# Nanobody substitutions against a polymerase beta nucleotidyltransferase domain-containing protein

The target is a polymerase beta nucleotidyltransferase domain-containing protein from the PVC group.

Target sequence: MKDIIEKIKTAICDLEKTNGNILVFALFLREGLFDKWDIIVAASWLDSKKMDDYKIISSEIQKVLNDSEFLQFSRIVILDQDDPVVSFLQNLKTIKNGSYQEFSGEVLSNQFGFTIKRAYLLRSQKIDKTSSN

Starting nanobody, numbered sequentially: QVQLQESGGGLVQAGGSLRLSCTASGRTSILKEMGWFRQAPGKEREFVATVELSGGSTDYADSVKGRFTISRDNAKNTVYLQMNSLKPEDTAVYYCAAKLEILYEPGDFWDYWGQGTQVTVSS

Backbone model:
Amino acid sequence: MKDIIEKIKTAICDLEKTNGNILVFALFLREGLFDKWDIIVAASWLDSKKMDDYKIISSEIQKVLNDSEFLQFSRIVILDQDDPVVSFLQNLKTIKNGSYQEFSGEVLSNQFGFTIKRAYLLRSQKIDKTSSN
Amino acid sequence: QVQLQESGGGLVQAGGSLRLSCTASGRTSILKEMGWFRQAPGKEREFVATVELSGGSTDYADSVKGRFTISRDNAKNTVYLQMNSLKPEDTAVYYCAAKLEILYEPGDFWDYWGQGTQVTVSS
């Protein structure tokens, strides 16, 4: 998992260079028959209802992962920036560059109403509106 | 990266048969499903048939049930559309499509598309 996280950090950096800052990027391991990861992402340039925006995320993940690594992910979830989950993760821990934070499922499962076994928070930041513009 | 290449289109008389092929190349091991869509001039693209690559489960549009059969050869990364009892209304450009194993919330989406192959059914 640590090797995959380093590869995903590269994808996050590339996404930010091309598109703009990412507010939240997290990996959730949900309870189930097969332990697979969900990608949770929010940015002002992402719309949860636009398919092309999911393809942007998927394409960058495909660039950094081999086939067996990519198949460990079950879905991409785009959260709109006003989603309460975005605010919750931003307040839990700030992560802007080069680091990540692992959380136990207990911290998150109570908030989301379903069982999360483990989570990695790779980006978590609040972006002030472009200064008094 | 996945590329899709259709073949087998052409001109055929009503009541005749054609077999379309679609070969996938590139990172094909991350694909879940492949299928066929078609678009007649001045109409929206419509679903024709799909097959899941691991389980073999198939689905068909009502307009083609009993006449068209989708099949797969995973060793060749190829799906086939056997089209029997063709009618002039089957005239369209037929597109191959493929879907990744990863799901996009909230919808069901096709990630890759071929260039299309023309099928013309004369009366």

All structures and binding outcomes here are computed, not measured.

## Candidate 1: R27->K/Y104->W

In CDR1, R27 hydrogen-bonds to the backbone of target Q62, L65 and N66 and forms a salt bridge with D67. In CDR3, Y104 lies against target M51, Y54, S58 and I76 and hydrogen-bonds to S58.

The candidate underperforms in silico, so the starting design remains the parent. No reliable binding mode emerges. Lysine offers fewer hydrogen-bond donors and tryptophan lacks the hydroxyl, so either could be responsible.

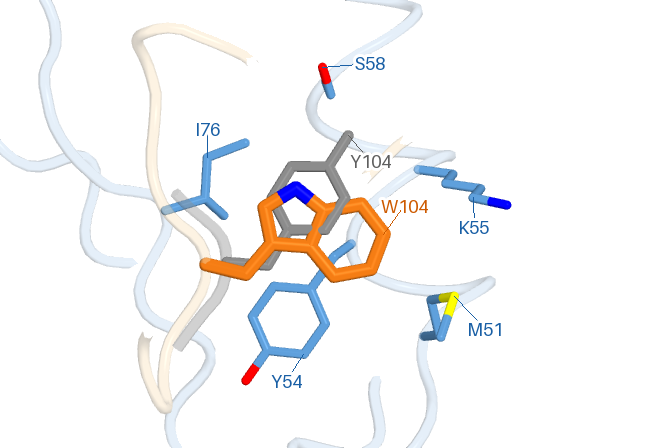
Y104->W beside target M51, Y54, K55, S58 and I76, with the old side chain gray, the new one orange and target residues blue. Throughout, dashed lines are the polar contacts of just the one model drawn; the text goes by what most predictions agree on, which may be fewer bonds.

## Candidate 2: E105->R/Y112->W

CDR3 residue E105 forms a salt bridge with target R75, and its backbone bonds to Y54 and I76. Binder Y112 hydrogen-bonds to target Q62.

This pair comes out behind in the prediction and is dropped. Its placement is uncertain. Arginine may be repelled by target R75, and tryptophan may be unable to reproduce the Q62 bond.

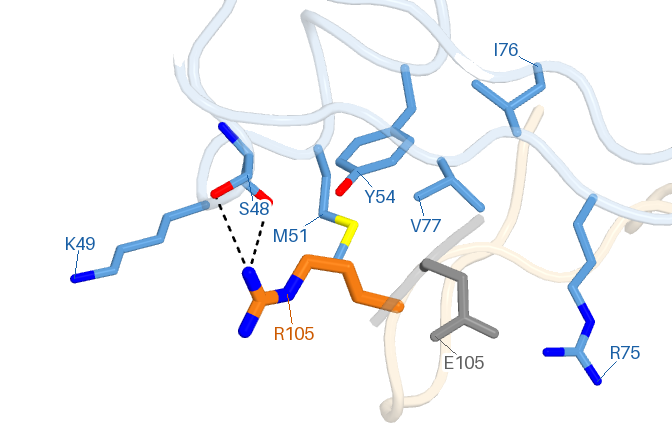
E105->R near target Y54, R75, I76 and V77.

## Candidate 3: Y104->W/Y112->W

These CDR3 tyrosines hydrogen-bond to target S58 and Q62, respectively.

The double tryptophan underperforms in silico, and the parent stays. The model cannot settle on a complex, perhaps because larger rings without hydroxyls fit these polar partners poorly.

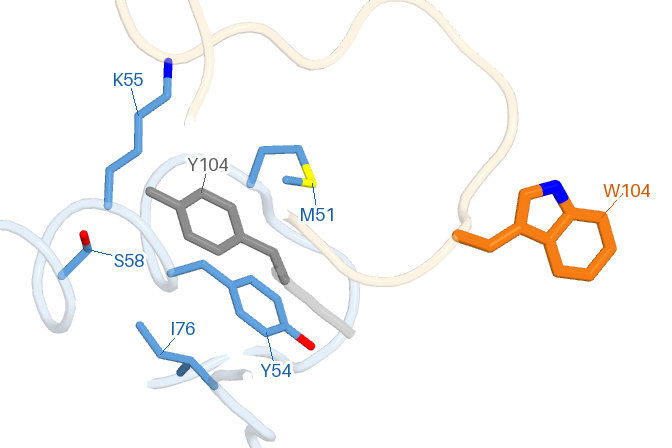
Y104->W, overlaid on the parent's pose, with target M51, Y54, S58 and I76.

## Candidate 4: I102->V/L103->Y

In CDR3, I102 touches target F70, F73, R75 and I76, while L103 pairs backbone to backbone with S74 and I76.

The prediction is about level with the parent, which is retained. V102 keeps the old contacts and adds target S74. Y103 preserves the pairing and rests against S74 and R75. Binder I30 gains target Q62, but Y104 loses M51. Backbone pairing probably explains why position 103 can accept a different side chain.

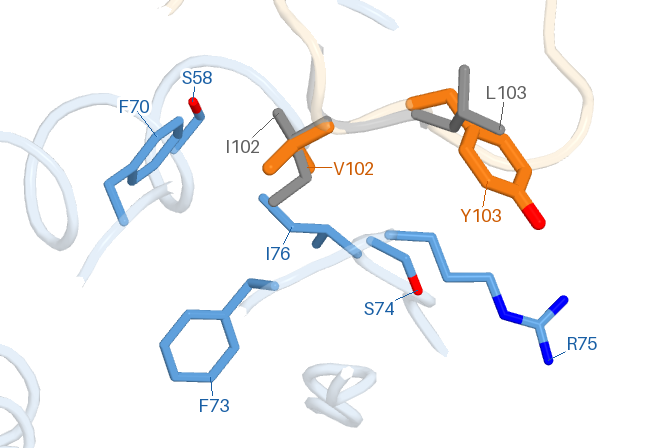
I102->V/L103->Y beside target F70, F73, S74, R75 and I76.

## Candidate 5: Y104->H/Y112->R

The parent's Y104 sits among target M51, Y54, S58 and I76, and its Y112 bonds to Q62.

The candidate falls far behind in the prediction and is discarded, with no dependable pose. Histidine may cover the hydrophobic patch too sparsely, and arginine introduces charge where a neutral ring stood.

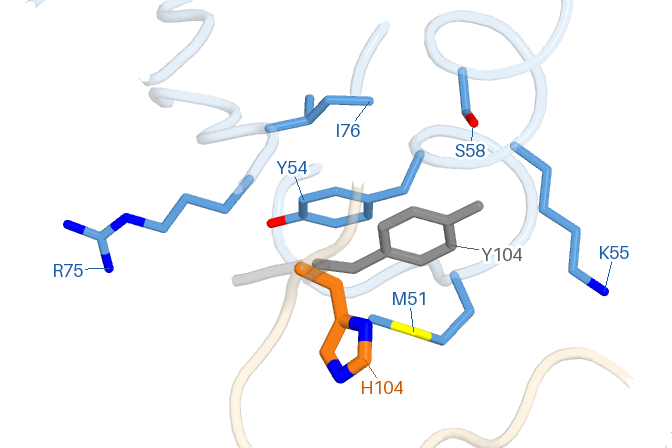
Y104->H among target M51, Y54, S58 and I76.

## Candidate 6: Y104->L/F109->M

CDR3 residues Y104 and F109 both touch target M51, and Y104 also bonds to S58.

In silico, the candidate underperforms, leaving the parent unchanged. Its binding mode is unresolved. Both replacements are hydrophobic, but neither is a flat ring and leucine cannot bond to S58, suggesting that hydrophobicity alone is insufficient.

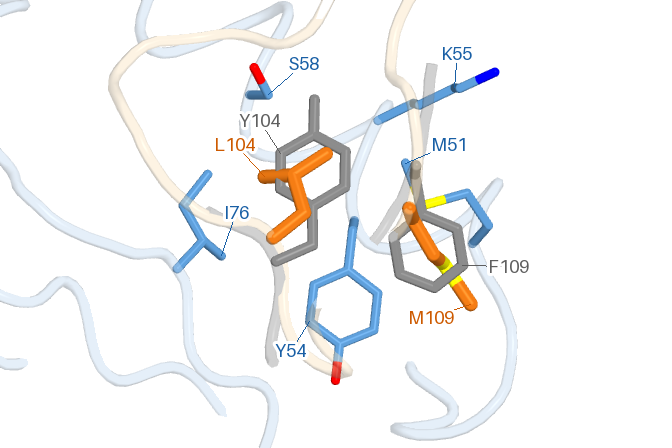
Y104->L/F109->M near target M51, Y54, S58 and I76.

## Candidate 7: E101->D/F109->Y

In CDR3, E101 rests on target L71 and F109 on target M51.

This candidate comes out far ahead in the prediction and becomes the parent. D101 still touches L71, while Y109 keeps M51 and adds a hydrogen bond to target D52. Binder I30 and L100 gain target Q62 and L103 gains R75, although I102 loses F73. A hydroxyl reaching an acidic partner while the ring stays in place is a plausible benefit, but the shorter D101 may also contribute.

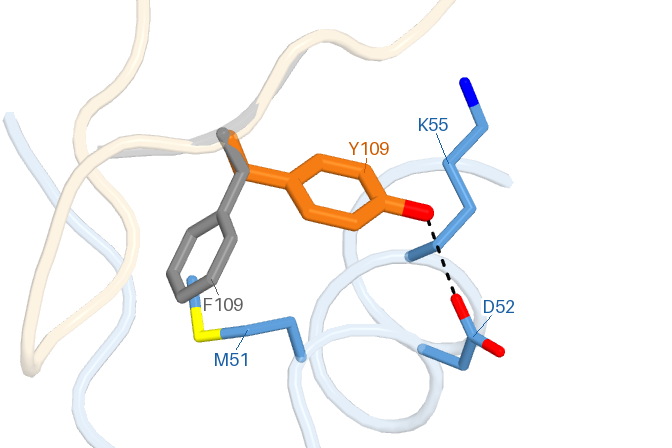
F109->Y beside target M51, D52 and K55.

## Candidate 8: E105->L/Y109->W

Binder E105 pairs with target R75, touches V77 and bonds through its backbone to Y54 and I76. Binder Y109 engages target M51 and D52.

The pair underperforms heavily in silico and is set aside. No trustworthy complex forms. Leucine may crowd the backbone pairing, while tryptophan removes the hydroxyl suited to D52.

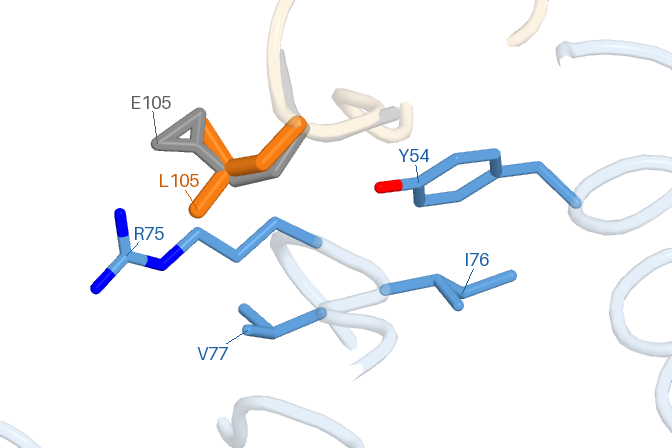
E105->L beside target Y54, R75, I76 and V77.

## Candidate 9: I102->M/L103->Y

Binder I102 contacts target F70, R75 and I76. L103 touches R75 and pairs with the backbone of S74 and I76.

The prediction puts this candidate behind, so the parent stands. M102 adds target F73 and S74, and Y103 keeps its predecessor's contacts. Despite other gains, binder Y104 loses its packing with target K55 and S58, and E105 loses its bond to Y54. The bulkier pair may shift the loop at its neighbors' expense.

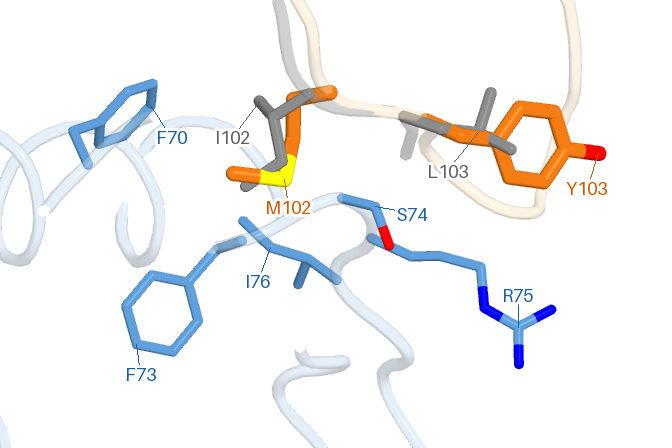
I102->M/L103->Y with target F70, F73, S74, R75 and I76.

## Candidate 10: I102->E/Y109->Q

Binder I102 lies against target F70, R75 and I76, and Y109 covers M51 while bonding to D52.

The candidate comes out far behind in the prediction and is not kept. Its pose is uncertain. Charge beside F70 and I76 is probably costly, as is losing the ring over M51.

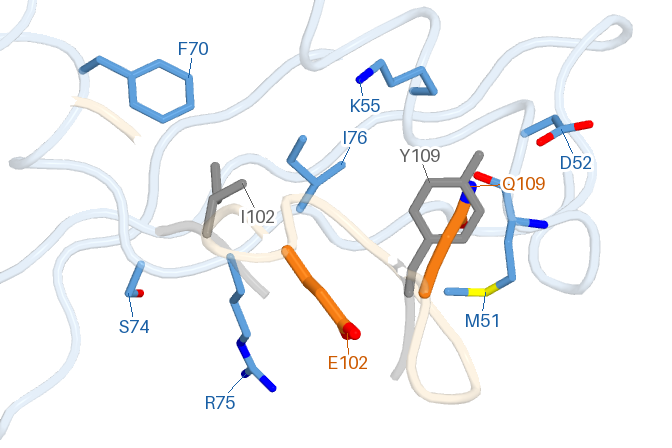
I102->E/Y109->Q, overlaid on the parent's pose, near target M51, D52, F70, R75 and I76.

## Candidate 11: E105->D/Y112->T

Binder E105 makes the salt bridge with target R75, and Y112 bonds to target Q62.

A large drop in silico leaves the parent in place, and the model finds no convincing arrangement. Aspartate may hold its charge too near the paired backbones, and threonine may be too short to reach Q62.

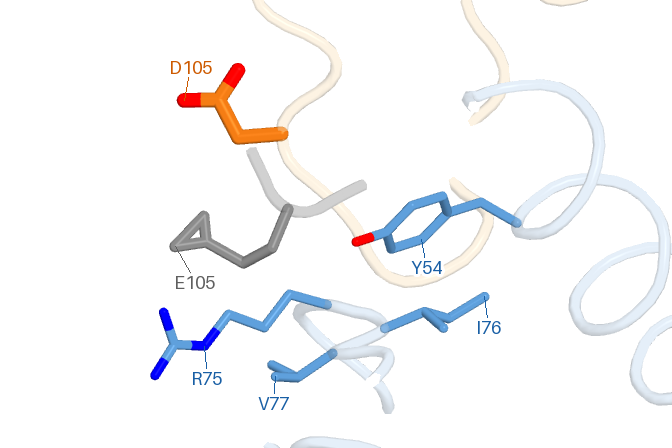
E105->D, overlaid on the parent's pose, with target Y54, R75, I76 and V77.

## Candidate 12: L103->E/E105->A

Both binder residues pair with the target strand around I76. L103 also touches R75, while E105 forms a salt bridge with it and bonds to Y54.

The candidate outperforms in silico and is the new parent. E103 keeps the pairing and the R75 contact. A105 keeps the I76 bond and nestles against target Y54 and V77, giving up the salt bridge and the Y54 bond. Binder P106 gains target M51, while Y104 loses K55.

The salt bridge is evidently dispensable in this combination. A small residue may fit position 105 better, with E103 keeping negative charge near R75, but the two effects cannot be separated.

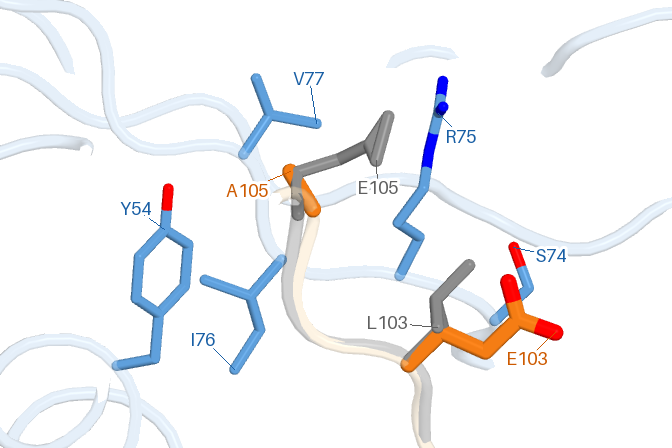
L103->E/E105->A along target Y54, S74, R75, I76 and V77.

## Candidate 13: Y104->W/G107->E

Binder Y104 occupies its patch beside target S58, while G107 in CDR3 only grazes M51.

This pair underperforms by a wide margin in silico and is dropped, without a reliable pose. Tryptophan again accompanies a loss, although replacing a flexible glycine could also strain the loop.

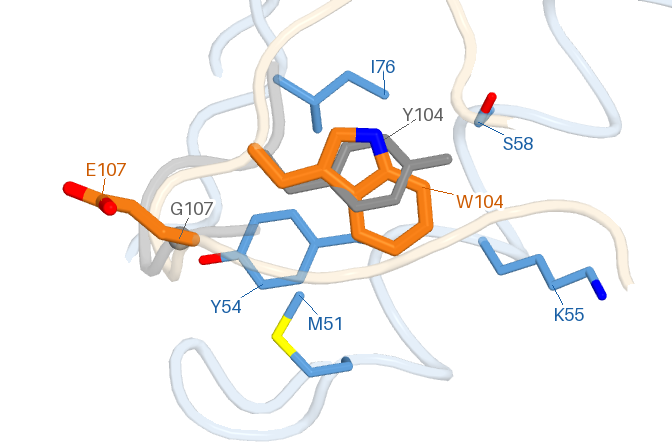
Y104->W/G107->E near target M51, Y54, S58 and I76.

## Candidate 14: R27->K/I102->P

Binder R27 bonds to the backbone of target Q62 and L65 and pairs with D67. Binder I102 touches target F70, F73, R75 and I76.

The prediction places the candidate far behind, and the parent holds. The complex is poorly defined. Lysine may not sustain arginine's network, and proline may distort the neighboring backbone pairing.

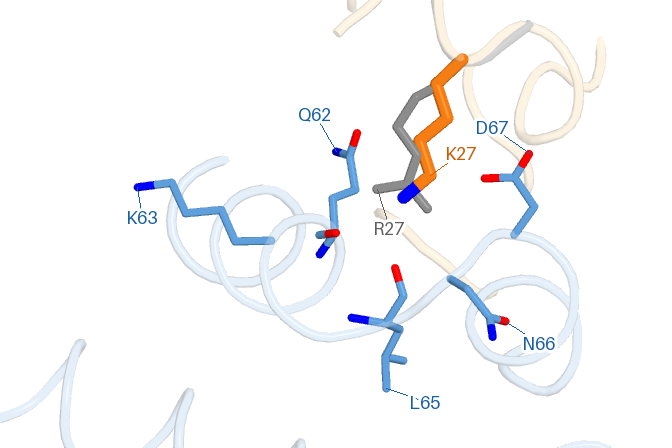
R27->K, overlaid on the parent's pose, beside target Q62, L65, N66 and D67.

## Candidate 15: S54->R/P106->G

Binder S54, in CDR2, has no stable target contact. P106, in CDR3, rests against target M51 and Y54.

The candidate comes out ahead in the prediction and takes over as parent. Binder R54 only brushes target L71, while the G106 backbone hydrogen-bonds to target Y54. Binder D111 trades a backbone bond to target K55 for a salt bridge. Glycine's flexibility may let the loop settle more favorably, though R54 could contribute too.

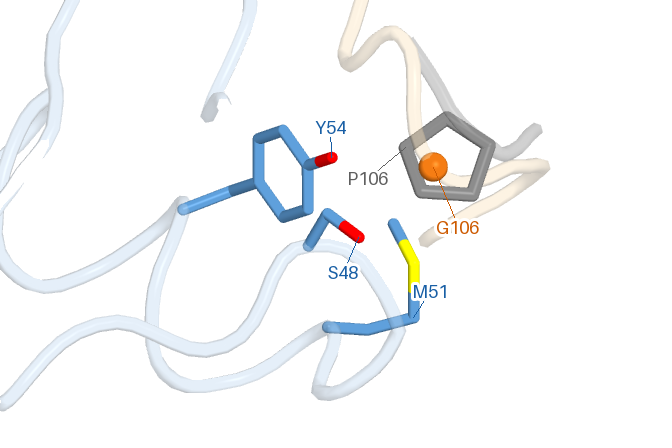
P106->G beside target S48, M51 and Y54.

## Candidate 16: E103->D/G106->I

Binder E103 pairs with target S74 and I76 and touches R75. The G106 backbone bonds to target Y54.

The candidate underperforms in silico and is not carried forward. D103 retains the same contacts. I106 touches target K49, K50, M51 and Y54, but the Y54 bond disappears, as does the bond from binder Y109 to target D52. The added packing apparently fails to repay those losses.

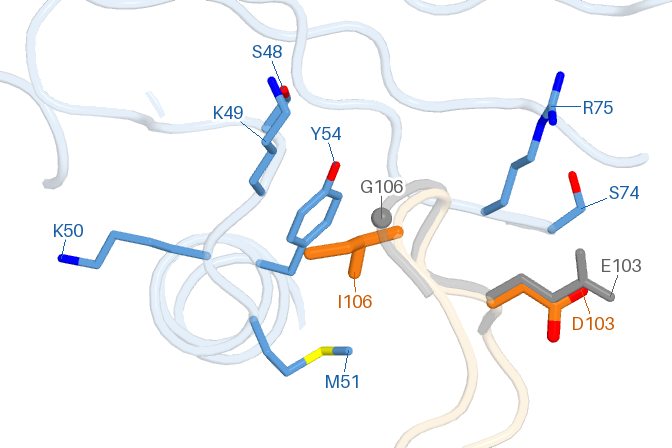
E103->D/G106->I near target K49, K50, M51, Y54, S74 and R75.

## Candidate 17: R27->Y/D101->W

Binder R27 holds target Q62, L65 and D67 through polar interactions, and D101 touches target L71.

This candidate lands far behind in the prediction, so the parent is kept. Y27 merely leans on D67, and W101 still touches only L71. Binder I102 gains target S74, while L100 loses Q62. Losing arginine's salt bridge and hydrogen bonds is the likeliest cost, though tryptophan's bulk may add to it.

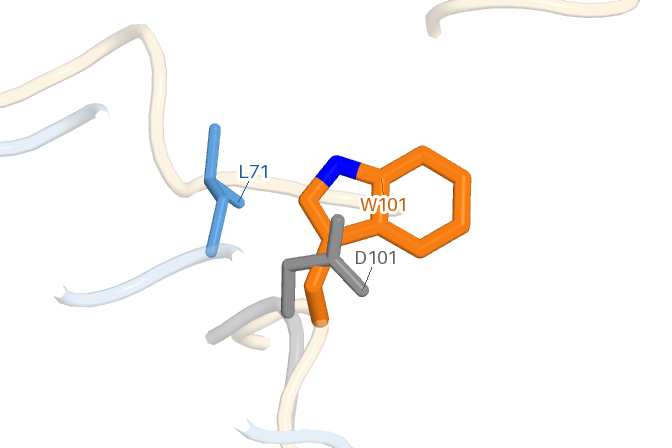
D101->W beside target L71.

## Candidate 18: I30->S/Y104->D

In CDR1, I30 contacts target Q62, D67 and F70. Binder Y104 lies against target M51, Y54, S58 and I76.

The pair underperforms severely in silico and is discarded. No credible pose emerges. Both substitutions shrink a packing side chain, and aspartate probably pays a further price for bringing charge into a largely hydrophobic patch.

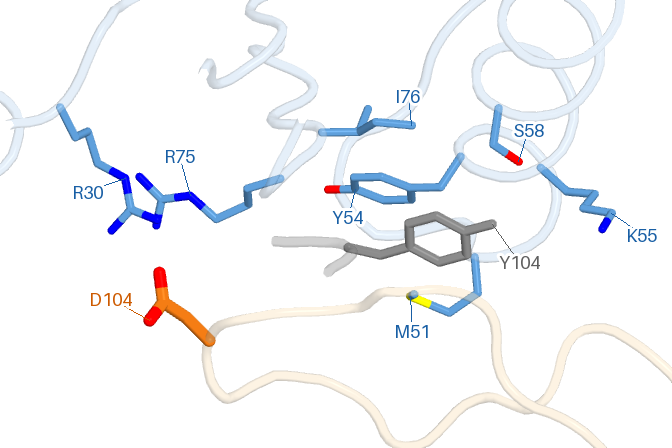
Y104->D, overlaid on the parent's pose, near target M51, Y54, S58 and I76.

## The resulting design

Candidate 15 is the best overall, carrying S54->R/E101->D/L103->E/E105->A/P106->G/F109->Y. It comes out far ahead of the starting nanobody in the prediction, with a confidently modelled interface.

Final sequence: QVQLQESGGGLVQAGGSLRLSCTASGRTSILKEMGWFRQAPGKEREFVATVELRGGSTDYADSVKGRFTISRDNAKNTVYLQMNSLKPEDTAVYYCAAKLDIEYAGGDYWDYWGQGTQVTVSS

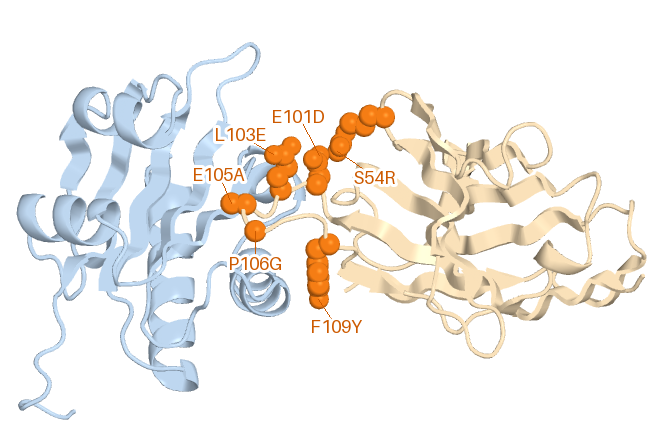
The whole final complex, with the target pale blue, the binder pale orange and side chains that differ from the start as orange spheres.

## What this target wants

The predictions favor a CDR3 whose backbone at positions 103 and 105 pairs with target S74 and I76. Glutamate at 103, alanine at 105 and glycine at 106 suit this arrangement. Beside it, position 102 favors a branched hydrophobic residue against target F70 and I76, and aspartate serves at 101 next to L71.

Tyrosines combine packing with hydrogen bonding: binder Y104 engages target M51, Y54, S58 and I76, and Y109 engages M51, K55 and D52. Binder Y112 bonds to target K55 and Q62, and acidic D111 pairs with K55. In CDR1, the predictions favor arginine at 27 for target D67 and the nearby backbone, with hydrophobic I30 joining CDR3's L100 against target Q62 and F70.

Every candidate replacing R27, Y104 or Y112 comes out behind. The predictions also discourage charge or proline at 102, bulk at 105 or 106, and gaining contacts at the expense of the loop's hydrogen bonds. Because all substitutions come in pairs, these single-position preferences remain inferences.